# Shaping a nanobody against an aldolase from Porticoccus

How does a binder grip a surface crowded with lysines, arginines and histidines, yet mixed with acidic and nonpolar side chains? Burying polar groups costs them their water, so a partner must repay that cost with well-placed hydrogen bonds, opposite charges or close packing. This is the problem posed by a largely helical site on 2,4-dihydroxyhept-2-ene-1,7-dioic acid aldolase from Porticoccus.

Target sequence: MILAGIFINRLKVKQLNNMTTEAIVKTEFGALYLKKLCRHFAHKIPATISGSQGRIEFPFGPCRINVNDEQMHLHIEVDDAAEMDRAEQVVAEHLIRMANKDEPTVKWIRNNPALENTAI

Starting nanobody: QVQLQESGGGLVQAGGSLRLSCAASGSTFSGNMVTWYRQAPGKQREWVATMWGGSKTMYASSVEGRFTLSRDNAKNTVYLQMNSLKPEDTAVYYCNLDKNARDYWGQGTQVTVSS

The two are predicted to dock like this:
Amino acid sequence: MILAGIFINRLKVKQLNNMTTEAIVKTEFGALYLKKLCRHFAHKIPATISGSQGRIEFPFGPCRINVNDEQMHLHIEVDDAAEMDRAEQVVAEHLIRMANKDEPTVKWIRNNPALENTAI
Amino acid sequence: QVQLQESGGGLVQAGGSLRLSCAASGSTFSGNMVTWYRQAPGKQREWVATMWGGSKTMYASSVEGRFTLSRDNAKNTVYLQMNSLKPEDTAVYYCNLDKNARDYWGQGTQVTVSS
Repeated sequence: MILAGIFINRLKVKQLNNMTTEAIVKTEFGALYLKKLCRHFAHKIPATISGSQGRIEFPFGPCRINVNDEQMHLHIEVDDAAEMDRAEQVVAEHLIRMANKDEPTVKWIRNNPALENTAI
Repeated sequence: QVQLQESGGGLVQAGGSLRLSCAASGSTFSGNMVTWYRQAPGKQREWVATMWGGSKTMYASSVEGRFTLSRDNAKNTVYLQMNSLKPEDTAVYYCNLDKNARDYWGQGTQVTVSS
């Protein structure tokens, strides 16, 4: 029993490593870009907007988006660490293509507890 | 130029099966999001299923358990296997590729399920 508990905890910790990534995107147009992103993906996969927040249910895992007047906070969780590179790429390239008011940059930080938001 | 061509539609009895194909030229499906939609006369276009990568899939609740996505990289083709078909599955089925934040569409293939 103790060994099984330890094994389960180690598997849970291993699954959490390289399983989340976040970006703080400086832009005053976050509300516009939130709407554009979620509307684009809502035709393809479940996606919702509620106020200044959005959620896109990618097959690899959820992407959460929170905006204010100064920034967008992007948070991606993947169900398989091998998906992380492409997950970051697809979200960033869609944001950058839709960003018609400025030229935002996206810098991802993986598994960063200091930037992690509490779950919705 | 990215082009998509759907095929495999037709007339089938309720309870039957069809396999739709979406063949791409000018691009591959790898690393991109591929989506099947359908549109019945007088209705809005409806999401059916989405494939991500090589093995990640999502299905609308109305088709889950009956429809299966797969791919053949050598033929650059995505398949939608449709089993246990119902009359309400009657629609034109469209394939979509989302590549570099651009949508590419095929012309659609008609599926008609008779009772």

Every structure and every rise or fall in binding here is computed, and none is confirmed by measurement. Numbering runs sequentially along each chain, without an antibody scheme. Each step edits the nanobody and compares the result with the reference, the best design so far, which is initially the starting nanobody.

## Could Gly31 to Pro and Asn100 to Ile tighten the hold on the target?

No, the predicted hold is looser, and the reference stays. In CDR1, the backbone of Gly31 hydrogen-bonds to target Arg86, whereas proline only packs against it. In CDR3, Asn100 grazes target Glu93 and Arg97, while isoleucine rests on Glu93. Nonpolar contact with charged residues may be poor compensation for the lost bond.

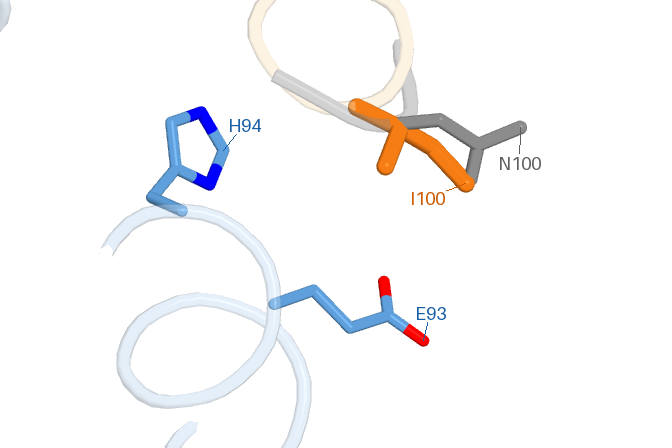
Asn100 to Ile is shown near target Glu93 and His94, with the old side chain gray, the new one orange and target residues blue. Only one of the repeated predictions is pictured each time, with dashes for its possible hydrogen bonds; only those that persist from model to model count as bonds in the text.

## Should I prioritize Thr35 to Val and Asn100 to Arg?

Yes, predicted binding rises, and both edits enter the reference. Thr35 in CDR1 only brushes target Lys44, but valine packs against it, plausibly suiting the lysine's hydrocarbon stem. Arg100 lightly touches target Glu93, His94 and Arg97. The binder's Asp98 also gains a salt bridge to Lys44, so the benefit may be partly indirect.

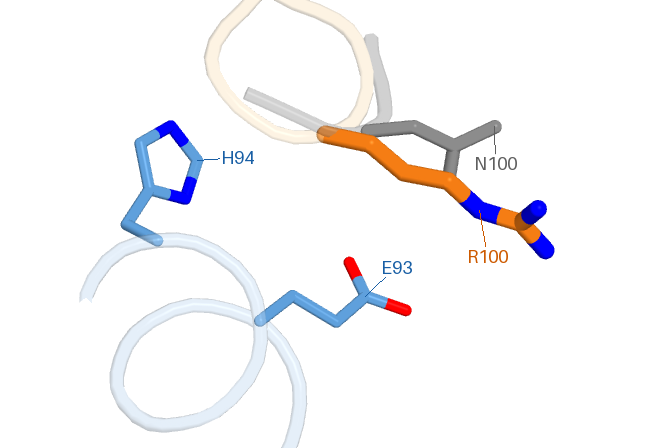
Asn100 to Arg is shown near target Glu93 and His94.

## Is the variant with Asp98 to Tyr and Ala101 to Lys a poorer binder?

Yes, it is predicted to be far poorer and is dropped. In the reference's CDR3, Asp98 hydrogen-bonds to target His40 and His94 and pairs with Lys44, while Ala101 lies against target His94 and Arg97. The variant has no reliable pose. Removing an acid and adding a base probably suits this basic patch badly.

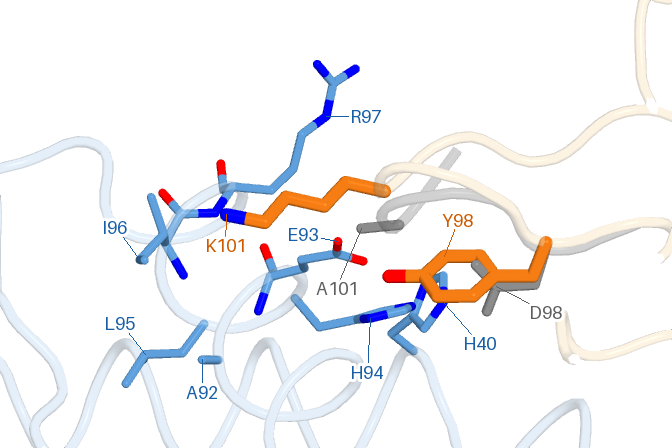
Asp98 to Tyr and Ala101 to Lys are laid onto the earlier pose, near target His40, His94 and Arg97.

## Could Asn32 to Tyr and Asp98 to Leu give a tighter hold?

No, the modelled hold is much looser, so neither is kept. Asn32 in CDR1 has only a glancing contact with target Arg86 to lose. Leucine, however, can supply neither the hydrogen bonds nor the charge of Asp98, the likelier problem. The placement is too uncertain to describe new contacts.

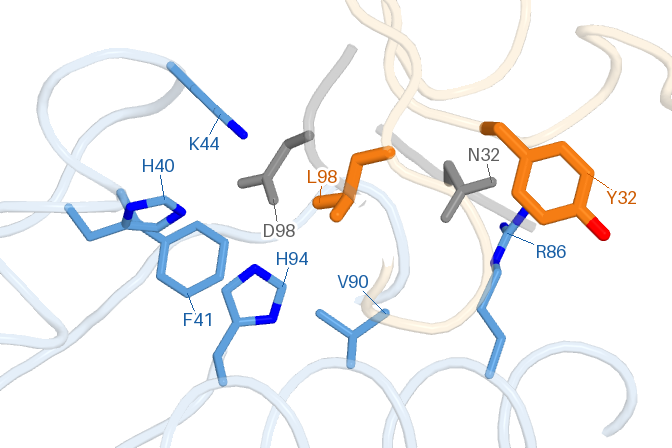
Asp98 to Leu and Asn32 to Tyr are shown with target His40, Lys44, Arg86 and His94.

## Should I put Thr50 to Leu and Arg102 to Ile high on my list?

Yes, computed binding rises, and this becomes the reference. In CDR3, Arg102 skims the like-charged target Arg97, while isoleucine packs against it without repulsion. In CDR2, Leu50 gives up threonine's hydrogen bond to the backbone of target Lys44 and only grazes Lys44, Ile45 and Pro59. The binder's Asn96 also loses its bond to Lys44. The change at 102 may outweigh these losses, though neither edit is tested alone.

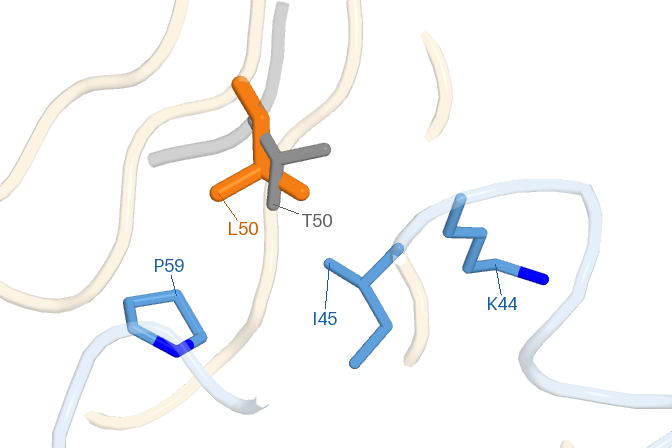
Thr50 to Leu is shown with target Lys44, Ile45 and Pro59.

## Do Phe29 to Leu and Ala101 to Tyr make a poorer binder?

No, the predicted binder is better, and both edits carry forward. Position 29 in CDR1 has no lasting target contact with either residue. Tyr101 keeps alanine's packing on target His94 and Arg97 and its backbone bond to His94, while reaching Lys36, His40 and Met98. The binder's Asp98 now packs on His40 too. The ring probably covers surface that a methyl group leaves bare.

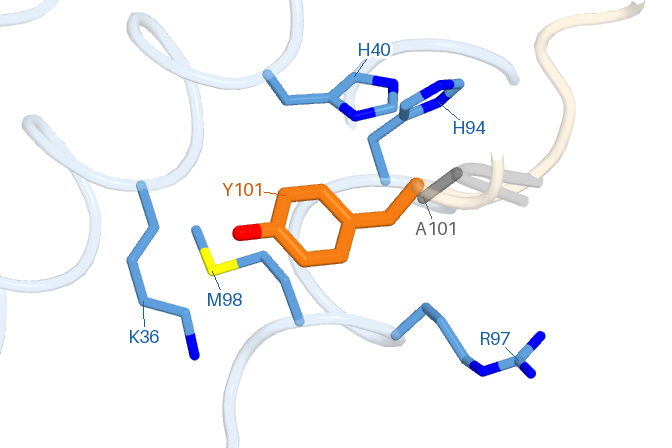
Ala101 to Tyr is shown among target Lys36, His40, His94, Arg97 and Met98.

## Could Arg100 to His and Tyr101 to Ala strengthen the grip?

No, the expected grip is looser, and the reference stands. His100 hydrogen-bonds to target Glu93 and removes arginine's positive charge from beside target Arg97. But Ala101 packs only on target His94 and Arg97, abandoning Lys36, His40 and Met98. Losing the ring seems to cost more than the new bond returns.

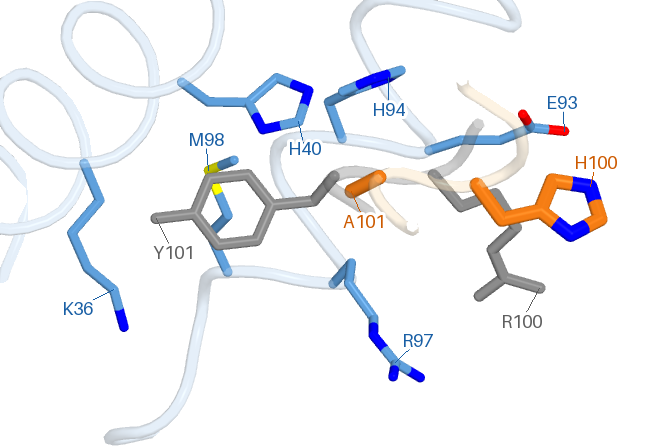
Tyr101 to Ala and Arg100 to His are shown with target Lys36, His40, Glu93, His94, Arg97 and Met98.

## Should I favor Leu50 to Pro and Arg100 to Phe when choosing binders?

No, predicted binding falls sharply, and the pair is set aside. Pro50 packs on target Ile45, and Phe100 keeps arginine's packing on target Glu93 but not on Arg97. The binder's Asn96 regains its bond to target Lys44, yet framework Trp47 loses its bond to that residue's backbone, and Tyr101 leaves target Lys36. Proline may distort the strand supporting these neighbors.

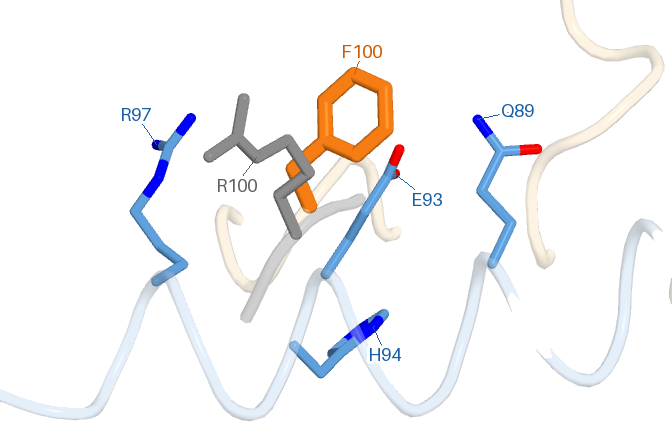
Arg100 to Phe is shown near target Gln89, Glu93, His94 and Arg97.

## Is the variant with Tyr101 to Ala and Ile102 to Leu a weaker binder?

Yes, it is modelled as weaker and goes no further. Leu102 packs on target Arg97 just as isoleucine does. Ala101 still touches target His94, Arg97 and Met98 but cannot reach Lys36 or His40. Since the swap at 102 is conservative, the missing ring is the likelier cause.

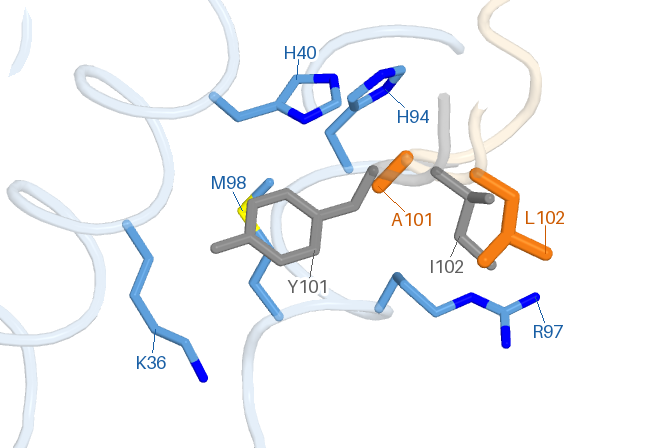
Tyr101 to Ala and Ile102 to Leu are shown with target Lys36, His40, His94, Arg97 and Met98.

## Could Arg100 to Glu and Tyr101 to Phe hold the target more tightly?

No, the predicted hold is far looser, and the reference remains. No trustworthy pose emerges. Glutamate would put a negative charge where Arg100 meets target Glu93, and phenylalanine removes the hydroxyl from the ring lying among target Lys36, His40 and His94. Either could contribute, and this step cannot separate them.

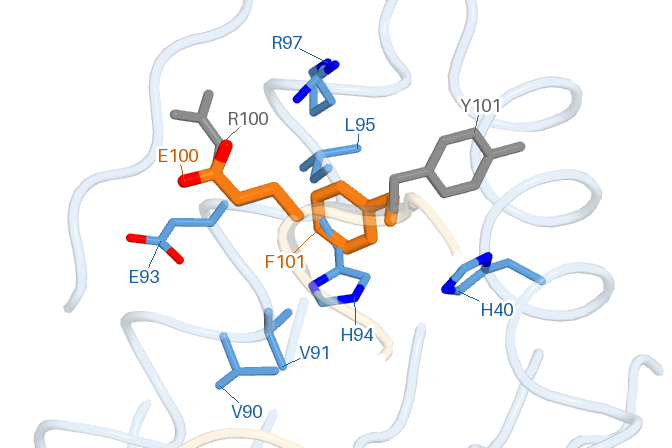
Tyr101 to Phe and Arg100 to Glu are laid onto the earlier pose, near target His40, Glu93, His94 and Arg97.

## Should I prioritize Gly31 to Arg and Asp98 to Asn?

No, computed binding drops steeply, so both are discarded. The variant finds no dependable position on the target. Asparagine resembles Asp98 in shape but cannot form its salt bridge to target Lys44, which suggests that charge matters. Arg31 may also be repelled by target Arg86, to which glycine's backbone bonds.

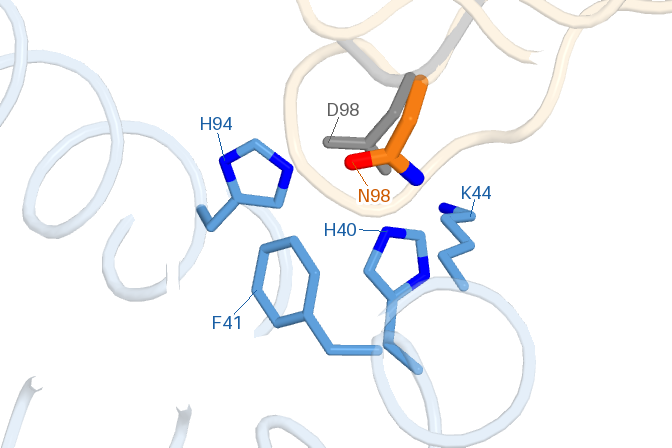
Asp98 to Asn is laid onto the earlier pose, among target His40, Phe41, Lys44 and His94.

## Do Tyr101 to Ala and Ile102 to Glu yield a poorer binder?

Yes, a poorer one is predicted, leaving the reference unchanged. Glu102 keeps isoleucine's packing on target Arg97 and adds a salt bridge. However, Ala101 loses tyrosine's contacts with target Lys36 and His40, and the binder's Asp98 loses its bridge to target Lys44. The new charge pair apparently cannot cover those losses.

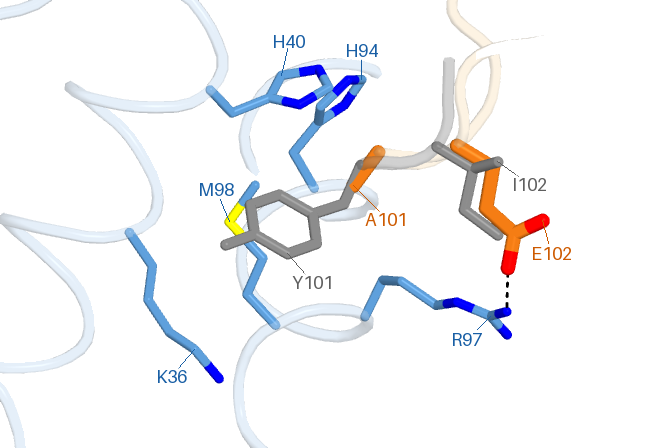
Tyr101 to Ala and Ile102 to Glu are shown with target Lys36, His40, His94, Arg97 and Met98.

## Could Arg100 to Asn and Tyr101 to Ala firm up the hold?

No, the modelled hold loosens, and neither edit is retained. Both restore starting residues. Asn100 packs on target Glu93 but, unlike arginine, not on Arg97, while Ala101 retreats to target His94 and Arg97. The salt bridge from binder Asp98 to target Lys44 disappears too. Easing the repulsion near Arg97 seems insufficient to offset this.

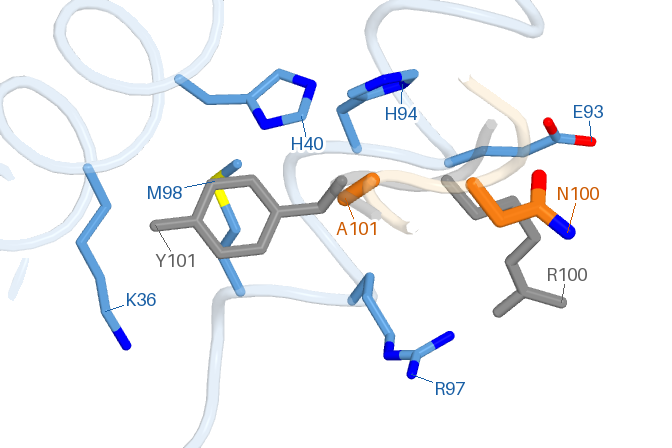
Tyr101 to Ala and Arg100 to Asn are shown with target Lys36, His40, Glu93, His94, Arg97 and Met98.

## Should I give priority to Asn32 to Gly and Asp98 to Glu?

No, predicted binding falls a long way, and the reference is kept. Glu98 preserves aspartate's bonds to target His40 and His94 and its bridge to Lys44, but no longer packs on His40 or Lys44. Gly32 loses a faint contact with target Arg86. Binder Met33 leaves target Lys44 and Phe58, and framework Tyr37 loses its bond to the backbone of target His43. The longer acid may push the partners apart, or glycine may loosen CDR1.

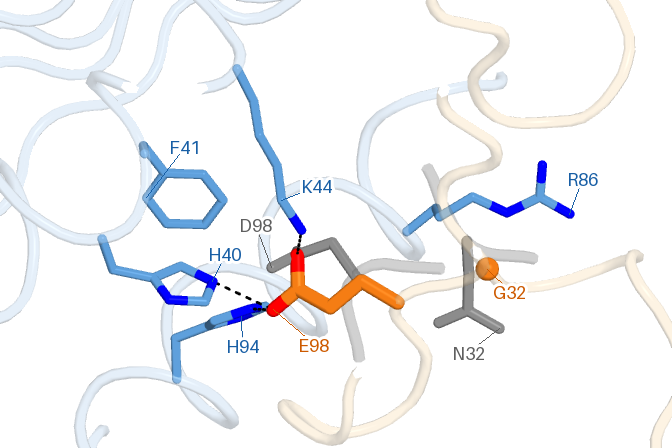
Asp98 to Glu and Asn32 to Gly are shown with target His40, Phe41, Lys44, Arg86 and His94.

## Is the variant with Trp52 to Tyr and Asp98 to Gln a poorer binder?

Yes, it is far poorer in the prediction and is dropped. In CDR2, Trp52 normally covers target Pro59, Phe60, Arg86 and Val90 and hydrogen-bonds to Glu83. The variant docks differently, with Tyr52 on target Glu22, Ile24 and His73, and Gln98 on target Arg64. Shrinking the ring while neutralizing the acid probably undermines two anchors at once.

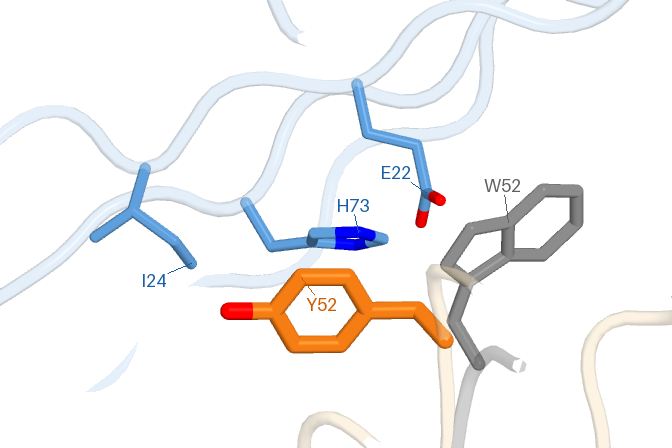
Trp52 to Tyr is shown near target Glu22, Ile24 and His73, with the old binder laid onto the new pose.

## Could Thr28 to Val and Lys99 to Leu give a tighter hold?

Yes, the predicted hold is tighter, making this the reference. Position 28 in CDR1 stays clear of the target either way. In CDR3, Leu99 loses lysine's slight touch on target His94, and binder Met33 leaves target Phe58. The contacts do not explain the gain, though shedding a positive charge near a basic surface might help.

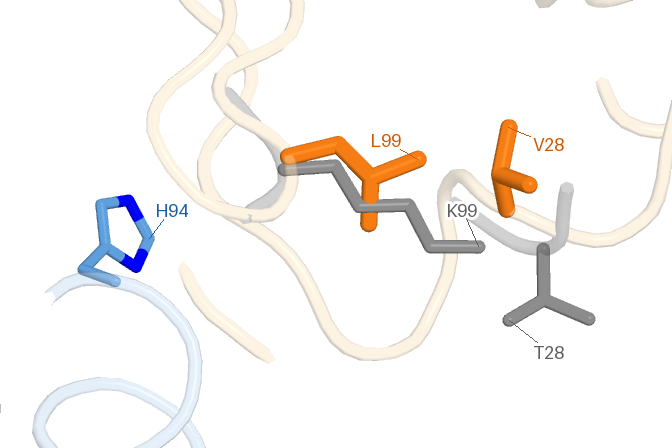
Lys99 to Leu and Thr28 to Val are shown with target His94.

## Should I prioritize Asn96 to Tyr and Tyr101 to Ser?

No, expected binding falls, and the reference stays. In CDR3, Asn96 only skirts target His43 and Lys44, whereas tyrosine packs on Lys44 and hydrogen-bonds to it. Ser101 bonds to target His94 and Arg97 but gives up Lys36, His40 and Met98, and binder Val35 loses its packing on Lys44. Added hydrogen bonds seem unable to replace the ring's broad coverage.

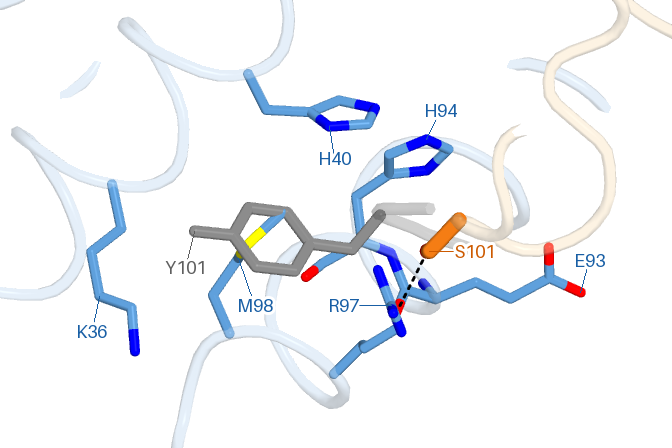
Tyr101 to Ser is shown among target Lys36, His40, Glu93, His94, Arg97 and Met98.

## Which design comes out best?

The best carries Thr28 to Val, Phe29 to Leu, Thr35 to Val, Thr50 to Leu, Lys99 to Leu, Asn100 to Arg, Ala101 to Tyr and Arg102 to Ile. It is predicted to bind far better than the start, with a confidently modelled interface.

Final sequence: QVQLQESGGGLVQAGGSLRLSCAASGSVLSGNMVVWYRQAPGKQREWVALMWGGSKTMYASSVEGRFTLSRDNAKNTVYLQMNSLKPEDTAVYYCNLDLRYIDYWGQGTQVTVSS

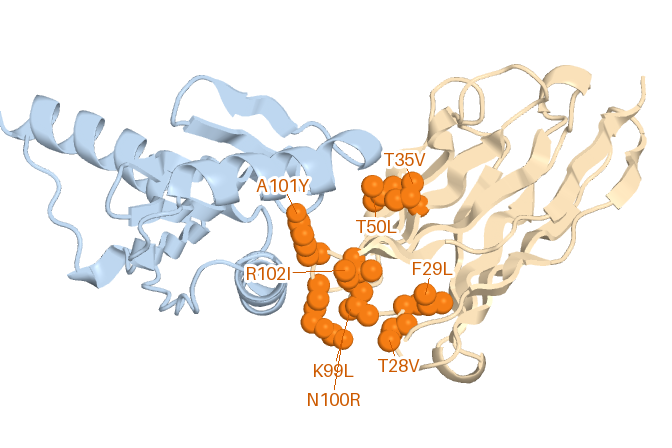
The final complex shows the target in pale blue, the binder in pale orange and the side chains that differ from the start as orange spheres.

## What does this target want from a binder?

The predictions favor a short acid at binder position 98, between target His40, Lys44 and His94. Every variant replacing this aspartate fares far worse, even with glutamate. They also favor tyrosine at 101, spanning target Lys36, His40, His94, Arg97 and Met98, and a branched nonpolar residue at 102 against Arg97.

Around target His43 and Lys44, the favored design uses nonpolar Met33 and Val35, hydrogen bonds from Tyr37 and Trp47, and a salt bridge from Asp103. Its Trp52 covers target Pro59, Phe60 and Val90, its Lys56 pairs with target Asp79, and its Gly31 and Asn32 bond to target Arg86.

The predictions discourage small residues at 101, proline at 31 or 50, and an acid at 100 beside target Glu93. Because edits always come in pairs, each preference is an inference, firmest where the pattern repeats, at 98 and 101.